Q: Which surface of SpaM, an SPI-1 type III secretion system protein from Enterobacteriaceae, does this antibody Fv cover?

Target: MSLLHKVSRLKKNSELFRTRCEQRLHQLSRENAVLEASETSLNAQVDGLRQLLKTCQAEATVISPEQLRTLLRKQAVLRCKIQELRAQVQQLQTRRESLLKQSSEQQKKRNHFLRKEEAYDRWLCSRKKEMQRCALQRDETEQEENGNGKHYTAL

Starting Fv: VH: QVQLQQSGPRLVRPSQTLSLTCAISGDSITSFRNAWSWIRQSPSRGLEWLGRTIRIAQWINDYAVSVKSRITVNPDTSRNQFTLQLNSVTPEDTALYYCARSSSKKYPYFHTFDYWGQGTLVTVSS VL: QSALTQPASVSGSPGQSITISCTGTSSNIGGYVYVSWYQQHPDKAPKVLLYETSKRPSGVSSRFSGSKSGNTASLTISGLQAEDQADYHCSSADSNERPVFGGGTKLTVL

This is the structural model for those sequences.
Amino acid sequence: MSLLHKVSRLKKNSELFRTRCEQRLHQLSRENAVLEASETSLNAQVDGLRQLLKTCQAEATVISPEQLRTLLRKQAVLRCKIQELRAQVQQLQTRRESLLKQSSEQQKKRNHFLRKEEAYDRWLCSRKKEMQRCALQRDETEQEENGNGKHYTAL
Amino acid sequence: QVQLQQSGPRLVRPSQTLSLTCAISGDSITSFRNAWSWIRQSPSRGLEWLGRTIRIAQWINDYAVSVKSRITVNPDTSRNQFTLQLNSVTPEDTALYYCARSSSKKYPYFHTFDYWGQGTLVTVSS
Amino acid sequence: QSALTQPASVSGSPGQSITISCTGTSSNIGGYVYVSWYQQHPDKAPKVLLYETSKRPSGVSSRFSGSKSGNTASLTISGLQAEDQADYHCSSADSNERPVFGGGTKLTVL
Repeated sequence: MSLLHKVSRLKKNSELFRTRCEQRLHQLSRENAVLEASETSLNAQVDGLRQLLKTCQAEATVISPEQLRTLLRKQAVLRCKIQELRAQVQQLQTRRESLLKQSSEQQKKRNHFLRKEEAYDRWLCSRKKEMQRCALQRDETEQEENGNGKHYTAL
Repeated sequence: QVQLQQSGPRLVRPSQTLSLTCAISGDSITSFRNAWSWIRQSPSRGLEWLGRTIRIAQWINDYAVSVKSRITVNPDTSRNQFTLQLNSVTPEDTALYYCARSSSKKYPYFHTFDYWGQGTLVTVSS
Repeated sequence: QSALTQPASVSGSPGQSITISCTGTSSNIGGYVYVSWYQQHPDKAPKVLLYETSKRPSGVSSRFSGSKSGNTASLTISGLQAEDQADYHCSSADSNERPVFGGGTKLTVL
């Protein structure tokens, strides 16, 4: 196998691995967008429940014993629901932190393969220019010997 | 001024490994357009290219078919040098060994060697 | 066996022109326009004499010229001088772009 073919294969392999990293980055971005939307929705629900709890606390100043019991039960339900939603937000935040870590690792891998791909491409472009120069010299020599021009195929 | 300085033992016993070092000054072994080769010379065979190493994104080695089963060319970036290891030598490996550079900046890349080491005569004998 | 064939020796008198041939195949000299020539004096490393078939590096006399036809490259030395007495090597590349050499030619100046 010639050196040109070895480097061409190495470039293609680097391009393949870079593309796989980019596909994984795309997937992680989509997953994070879903979690971000869910977190925003849950935080809005928490804020709404906090406003309701605020109004319930103001009502407790002048009421009957039965009305107080009902109000206290309503406040307990609201606080329990707020606690449940905040736990879910924390779960989402933990998952989003994990996705960001994975994304950083994949970005580093993608950049590594991109640098390899660019180095191989620079070498291949330089080599192709040299081979084109040699083929042009050969064509000129053949034209002088035969009196006819012949085409060549670039590698 | 680019200079290639060779070192290594001049006598090697049959079946042992021949090991030579080429130290580079005035250039970097990682230069993009350079290749670093080992070439040997004997009265019966003349000049014979043995192999090369090239730094692109990684080191890429290329060896002559006649020796590819026994040869290793090892670059050492930190010392700016490269070594020849030729395993299982026989008296037919007795030759004057050169390291050499080829560079596409000045001459065509693959078969024009613009700087040569001083040569090391290696004898393979009992 | 050298991949490229050169005459073992040539000779000439001072002031004459001589030509050294280097014959390969369509897979080396015939397939590439690159032919390099090296001059080697006793106990010294080879020195580039010609590259790309006919081009001279800086410092090489215009008395040295090169050409290629088919599978054969030629080095011509005009105005032969005593210091031209040396070994001369040709080189090309094979179909895998690996360097190949001729067997060498000893030039004797009479």

A: It covers two helical stretches: the N-terminus around Leu3, Lys6 and Leu10, and a segment from Lys116 to about Arg138, where Tyr120 and Trp123 lie among basic residues. All structures and binding outcomes here are modeled predictions, not measurements. Numbering is sequential along each chain. Antibody residues are marked heavy or light, and unmarked ones are SpaM's.

Q: Each variant faces the incumbent, the best design so far. How does heavy I56V + heavy Q58S + light Y34P compare with the start?

A: Computed binding goes down. In the start, heavy Ile56 in CDR-H2 nestles among Val7, Ala119, Tyr120 and Trp123, heavy Gln58 hydrogen-bonds to Tyr120, and light Tyr34 touches Cys134. The variant has no reliable pose, so lost contact from smaller side chains is only an inference.

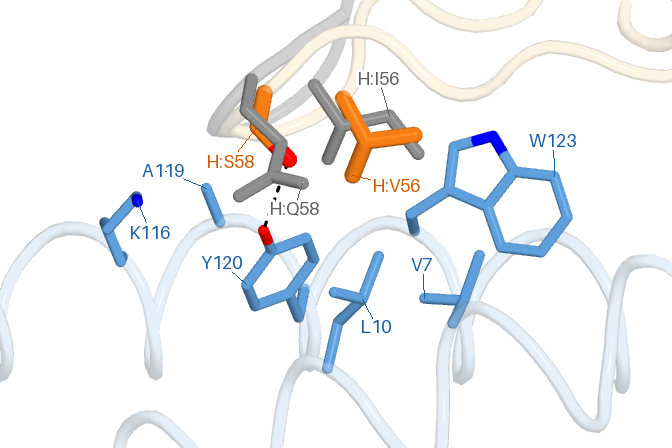
Heavy I56V + heavy Q58S near Val7, Tyr120 and Trp123, with old side chains gray, new ones orange and target residues blue. Here and below, any dashes link polar atoms that lie close in one sampled model; a bond that most other predictions lack is treated as absent in the text.

Q: What about heavy I54D + heavy F110I + light E97D?

A: It is computed to be strongly unfavorable. Beforehand, heavy Ile54 and heavy Phe110 both rest on Leu3, the latter also on Trp123, while light Glu97 forms a salt bridge with Arg127. The variant cannot be placed confidently, but charge beside a leucine, a missing ring and a shorter acid could each cost something.

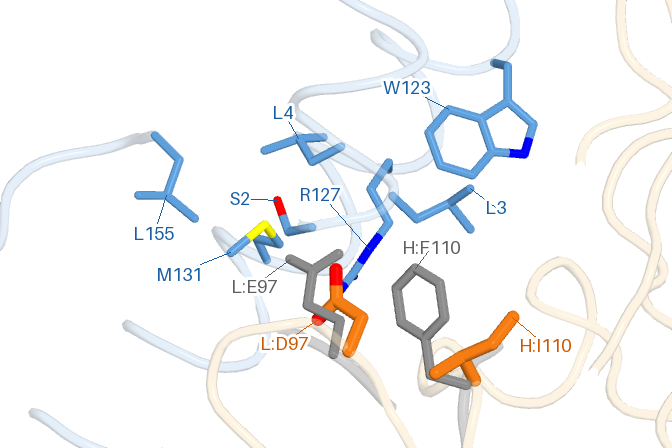
Light E97D + heavy F110I, laid onto the earlier pose, near Leu3, Trp123 and Arg127.

Q: And heavy Q58E?

A: This is a predicted gain, and it becomes the incumbent. Glutamate gives up glutamine's contact with Leu10, keeps the Tyr120 hydrogen bond and adds a salt bridge to Lys116. Adding a complementary charge at nearly the same size probably explains the benefit.

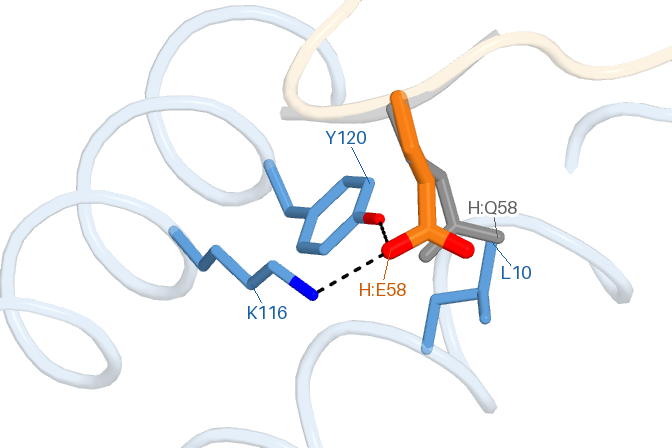
Heavy Q58E with Leu10, Lys116 and Tyr120.

Q: What does heavy K105E do?

A: It is predicted to be neutral and is not kept. Neither side chain at this CDR-H3 position holds a lasting contact with SpaM.

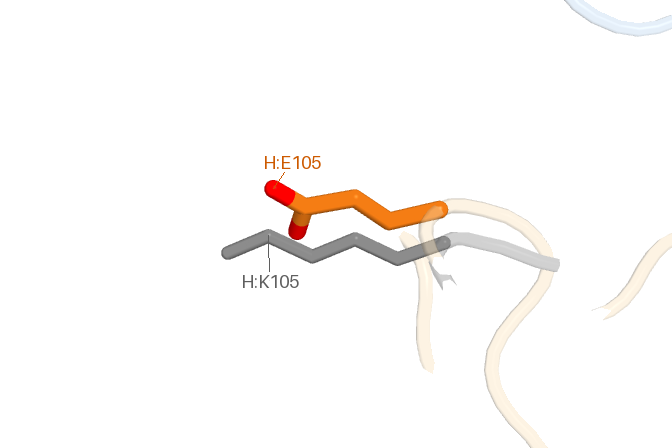
Heavy K105E, with no target residue close enough to draw.

Q: How does heavy R52M + heavy I60W + light E52H fare?

A: It is predicted to destabilize the complex. Heavy position 52 still grazes Leu3, and heavy Trp60 meets Leu10 as isoleucine does. Light position 52 exchanges an Arg133 salt bridge for contact with Cys134. The pose shifts, and despite new contacts elsewhere, heavy Ile54 leaves Leu3 and heavy Ile56 leaves Val7 and Ala119. Extra bulk or the lost charge pair could be responsible.

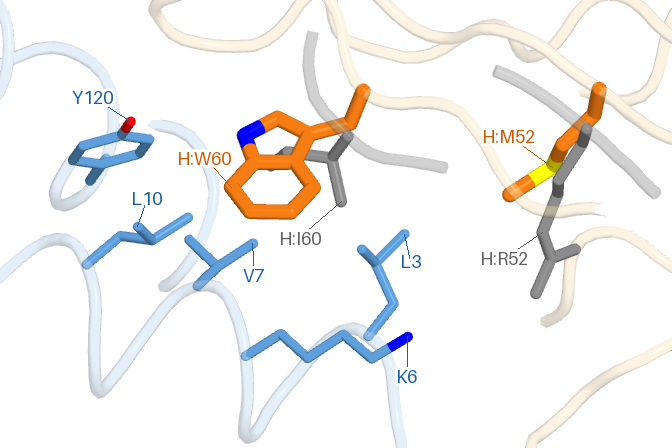
Heavy I60W + heavy R52M near Leu3, Lys6 and Leu10.

Q: What happens with heavy A57L?

A: The result is a predicted loss. Alanine fits against Lys116 and Tyr120, whereas leucine meets Lys116 and Ala119, and heavy Phe32 loses Arg122. The site seems to have little room for a larger side chain.

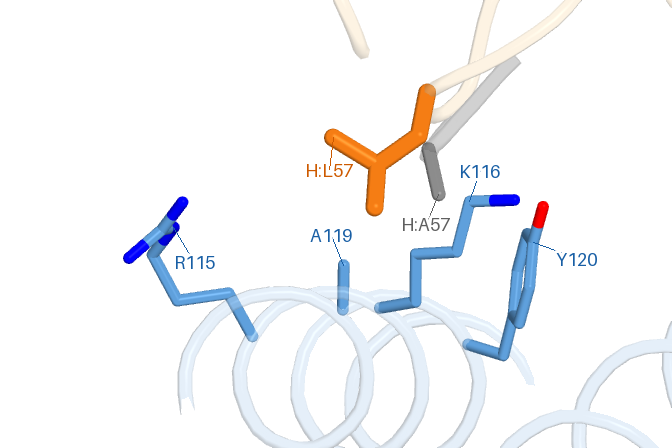
Heavy A57L beside Lys116, Ala119 and Tyr120.

Q: And light R98F?

A: Computed binding stays level, so the incumbent stands. Arginine sits near the similarly charged Lys6 but hydrogen-bonds to the Met1 backbone, while phenylalanine finds no stable partner. Relieved repulsion and the lost bond may cancel, alongside mixed changes elsewhere.

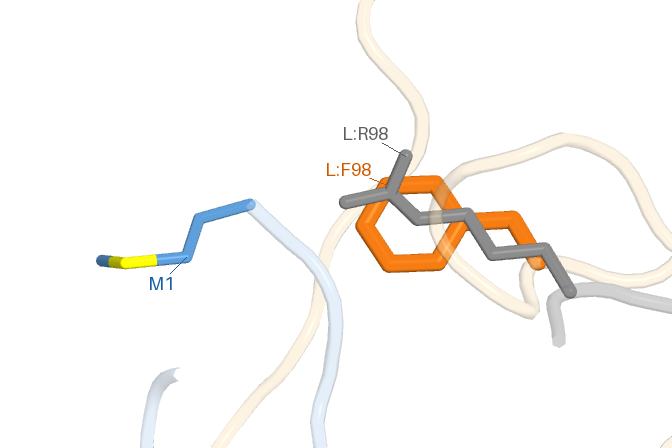
Light R98F near Met1.

Q: What about heavy K106S?

A: It is predicted to be neutral and is set aside. Neither lysine nor serine consistently engages the target from this part of CDR-H3.

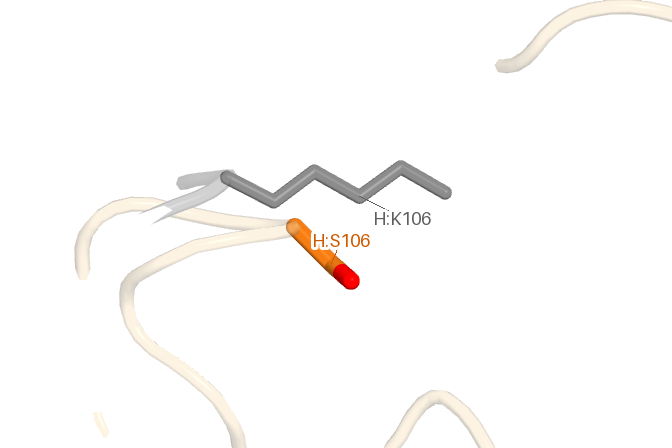
Heavy K106S, with no target residue within drawing range.

Q: How does heavy K105E + heavy Y107P + light V33N compare?

A: Computed binding goes up, and all three substitutions carry forward. Neither heavy position has a steady contact before or after. In CDR-L1, light Val33 touches Arg138, whereas asparagine lies against Cys134 and Gln137, hydrogen-bonding to the latter. Heavy Phe110 and heavy His111 also pick up Arg127. An amide may suit this polar patch, and proline may stiffen CDR-H3, but neither is isolated, and heavy K105E alone is predicted to be neutral.

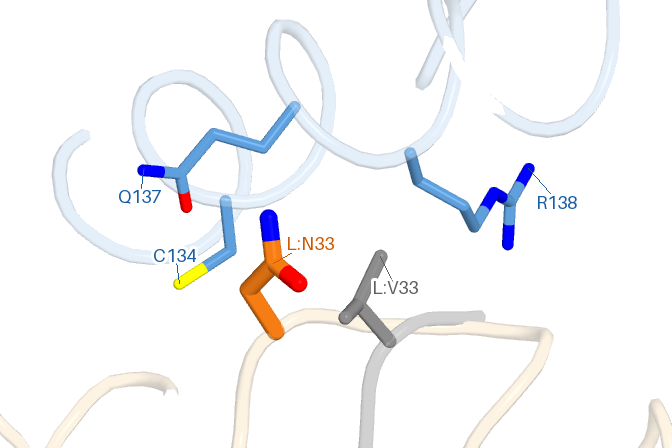
Light V33N with Cys134, Gln137 and Arg138.

Q: What comes of heavy P108A + heavy Y109D + heavy H111F?

A: There is little predicted change, and the incumbent stays. Heavy Ala108 preserves proline's backbone hydrogen bond to Arg133, and heavy Asp109 touches Glu130 more than tyrosine does. Heavy Phe111 cannot make histidine's hydrogen bond to Arg127. New bonds to Glu130 from heavy Ser104 and light Tyr34 may compensate.

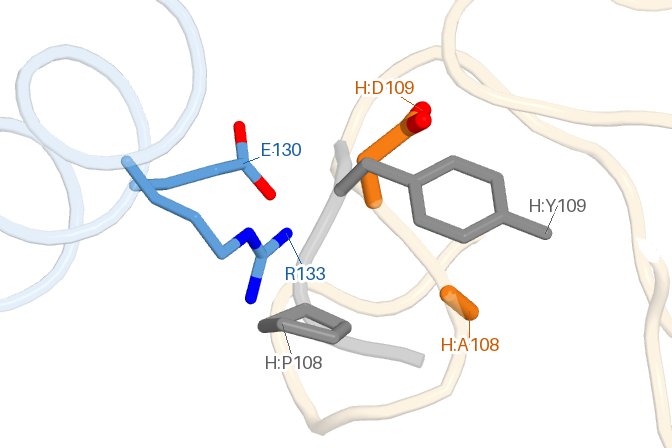
Heavy P108A + heavy Y109D near Glu130 and Arg133, with the old binder laid onto the new pose.

Q: And heavy R33G?

A: It is predicted to stabilize the complex and joins the incumbent. Arginine in CDR-H1 hydrogen-bonds to Ser126, while glycine bonds through its backbone to Trp123. Heavy Ser104 now bonds to Arg127, which heavy His111 and light Glu97 release, and heavy Glu105 forms a salt bridge with Arg122. Removing a long cation may let the loops settle against this basic helix.

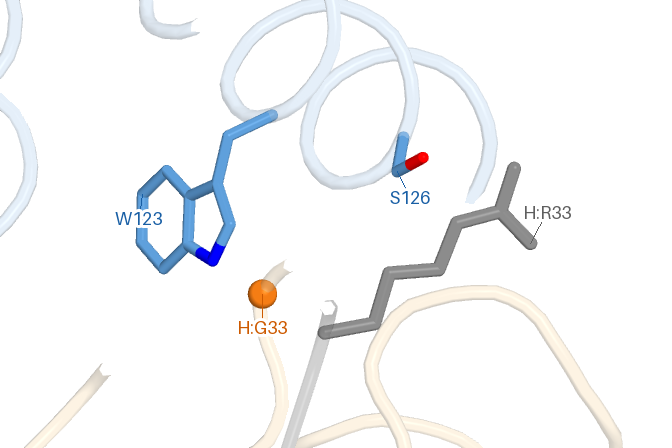
Heavy R33G beside Trp123 and Ser126.

Q: What about heavy I56T + heavy A57I + heavy E58R?

A: That is a large predicted loss. In the incumbent, these positions supply the hydrophobic fit around Tyr120 and the Lys116 salt bridge. No dependable pose emerges for the variant, but plausibly threonine is too polar, isoleucine too bulky and arginine repelled by Lys116. Their shares cannot be separated.

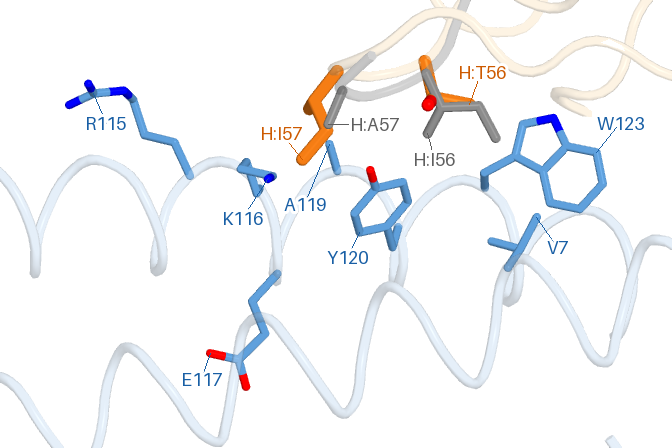
Heavy I56T + heavy A57I, laid onto the earlier pose, near Lys116, Tyr120 and Trp123.

Q: How does light N96H do?

A: Computed binding is about the same, so asparagine stays. Both residues touch Ser2 and share a main-chain hydrogen bond with Leu3, which needs no particular side chain. Histidine's extra contact with Met1 apparently adds little.

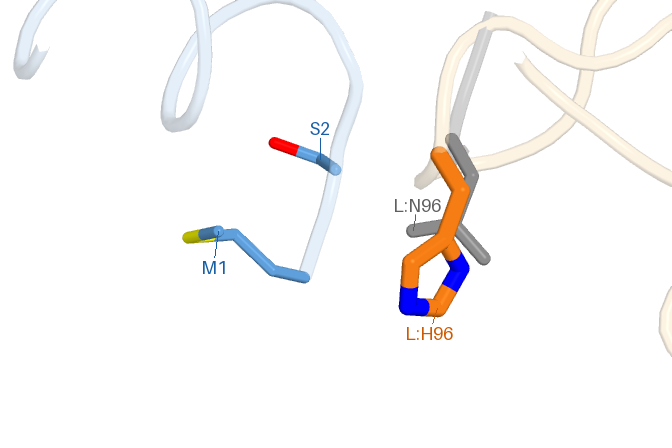
Light N96H with Met1 and Ser2.

Q: And light E97P?

A: It is predicted to be neutral and is not adopted. Glutamate hydrogen-bonds to the backbone of Leu3 and Leu4, while proline leans against both, and light Asn96 gains a bond to Leu3. These may offset the lost bonds.

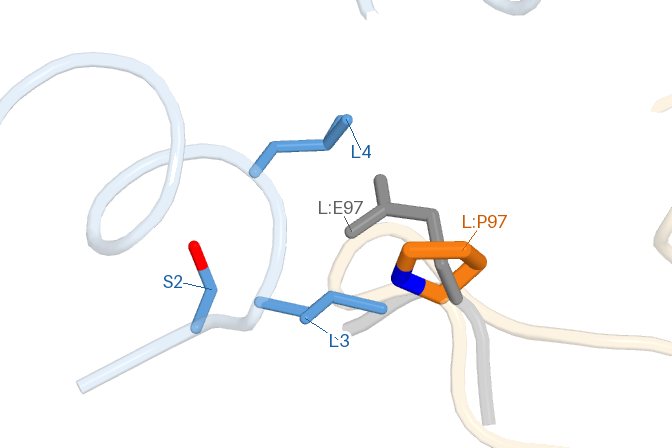
Light E97P near Ser2, Leu3 and Leu4.

Q: What does heavy F32Y + heavy E58S + light N96S give?

A: It is computed to be unfavorable. Heavy Tyr32 retains contact with Arg122 and Trp123 and adds hydrogen bonds to the target backbone. Heavy Ser58 keeps the Tyr120 bond but lacks the Lys116 salt bridge, and light Ser96 only brushes Ser2 and Leu3. Heavy Gly33 also loses its Trp123 bond. The missing bridge is a plausible contributor given heavy Q58E, though it is not isolated here.

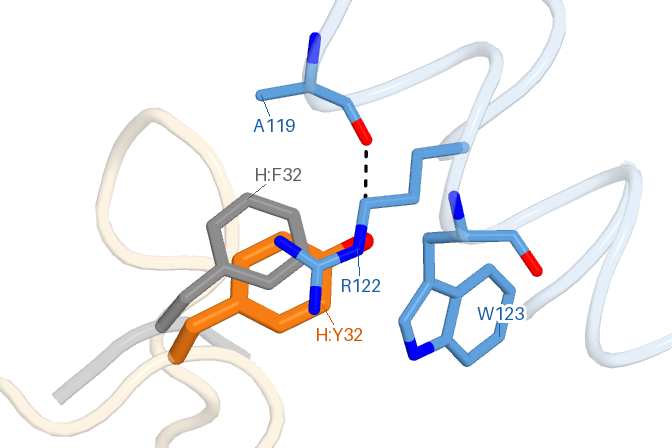
Heavy F32Y beside Ala119, Arg122 and Trp123.

Q: Which design is best overall?

A: It carries heavy R33G + heavy Q58E + heavy K105E + heavy Y107P + light V33N. Its predicted gain over the start is large, and its modeled interface is moderately confident.

Sequence: VH: QVQLQQSGPRLVRPSQTLSLTCAISGDSITSFGNAWSWIRQSPSRGLEWLGRTIRIAEWINDYAVSVKSRITVNPDTSRNQFTLQLNSVTPEDTALYYCARSSSEKPPYFHTFDYWGQGTLVTVSS VL: QSALTQPASVSGSPGQSITISCTGTSSNIGGYNYVSWYQQHPDKAPKVLLYETSKRPSGVSSRFSGSKSGNTASLTISGLQAEDQADYHCSSADSNERPVFGGGTKLTVL

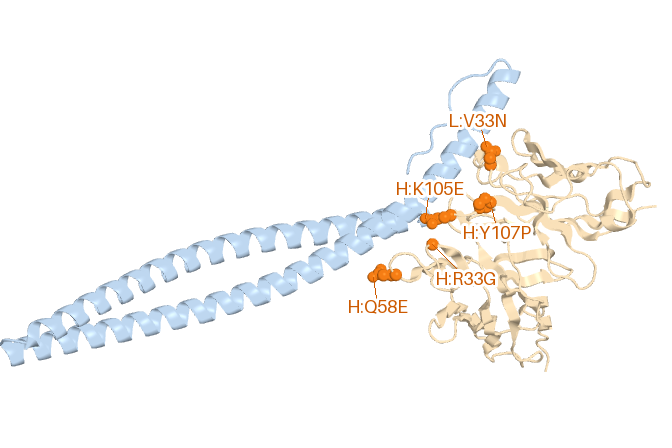
The whole complex, with SpaM pale blue, the Fv pale orange and side chains that differ from the start as orange spheres.

Q: What does SpaM want from a binder?

A: The predictions favor a hydrophobic center, with heavy Phe32, heavy Ile54, heavy Ile56 and heavy Phe110 covering the patch around Leu3, Tyr120 and Trp123, though that evidence comes from contacts and combined substitutions. Single substitutions support glutamate at heavy 58 facing Lys116, a small alanine at heavy 57 and glycine at heavy 33. Heavy Glu105, heavy Pro107 and light Asn33 are favored as a group, while heavy 106 and light 96 to 98 tolerate the single changes tried. The predictions argue against crowding CDR-H2, making the central side chains smaller or more polar, and removing the acid that pairs with Lys116.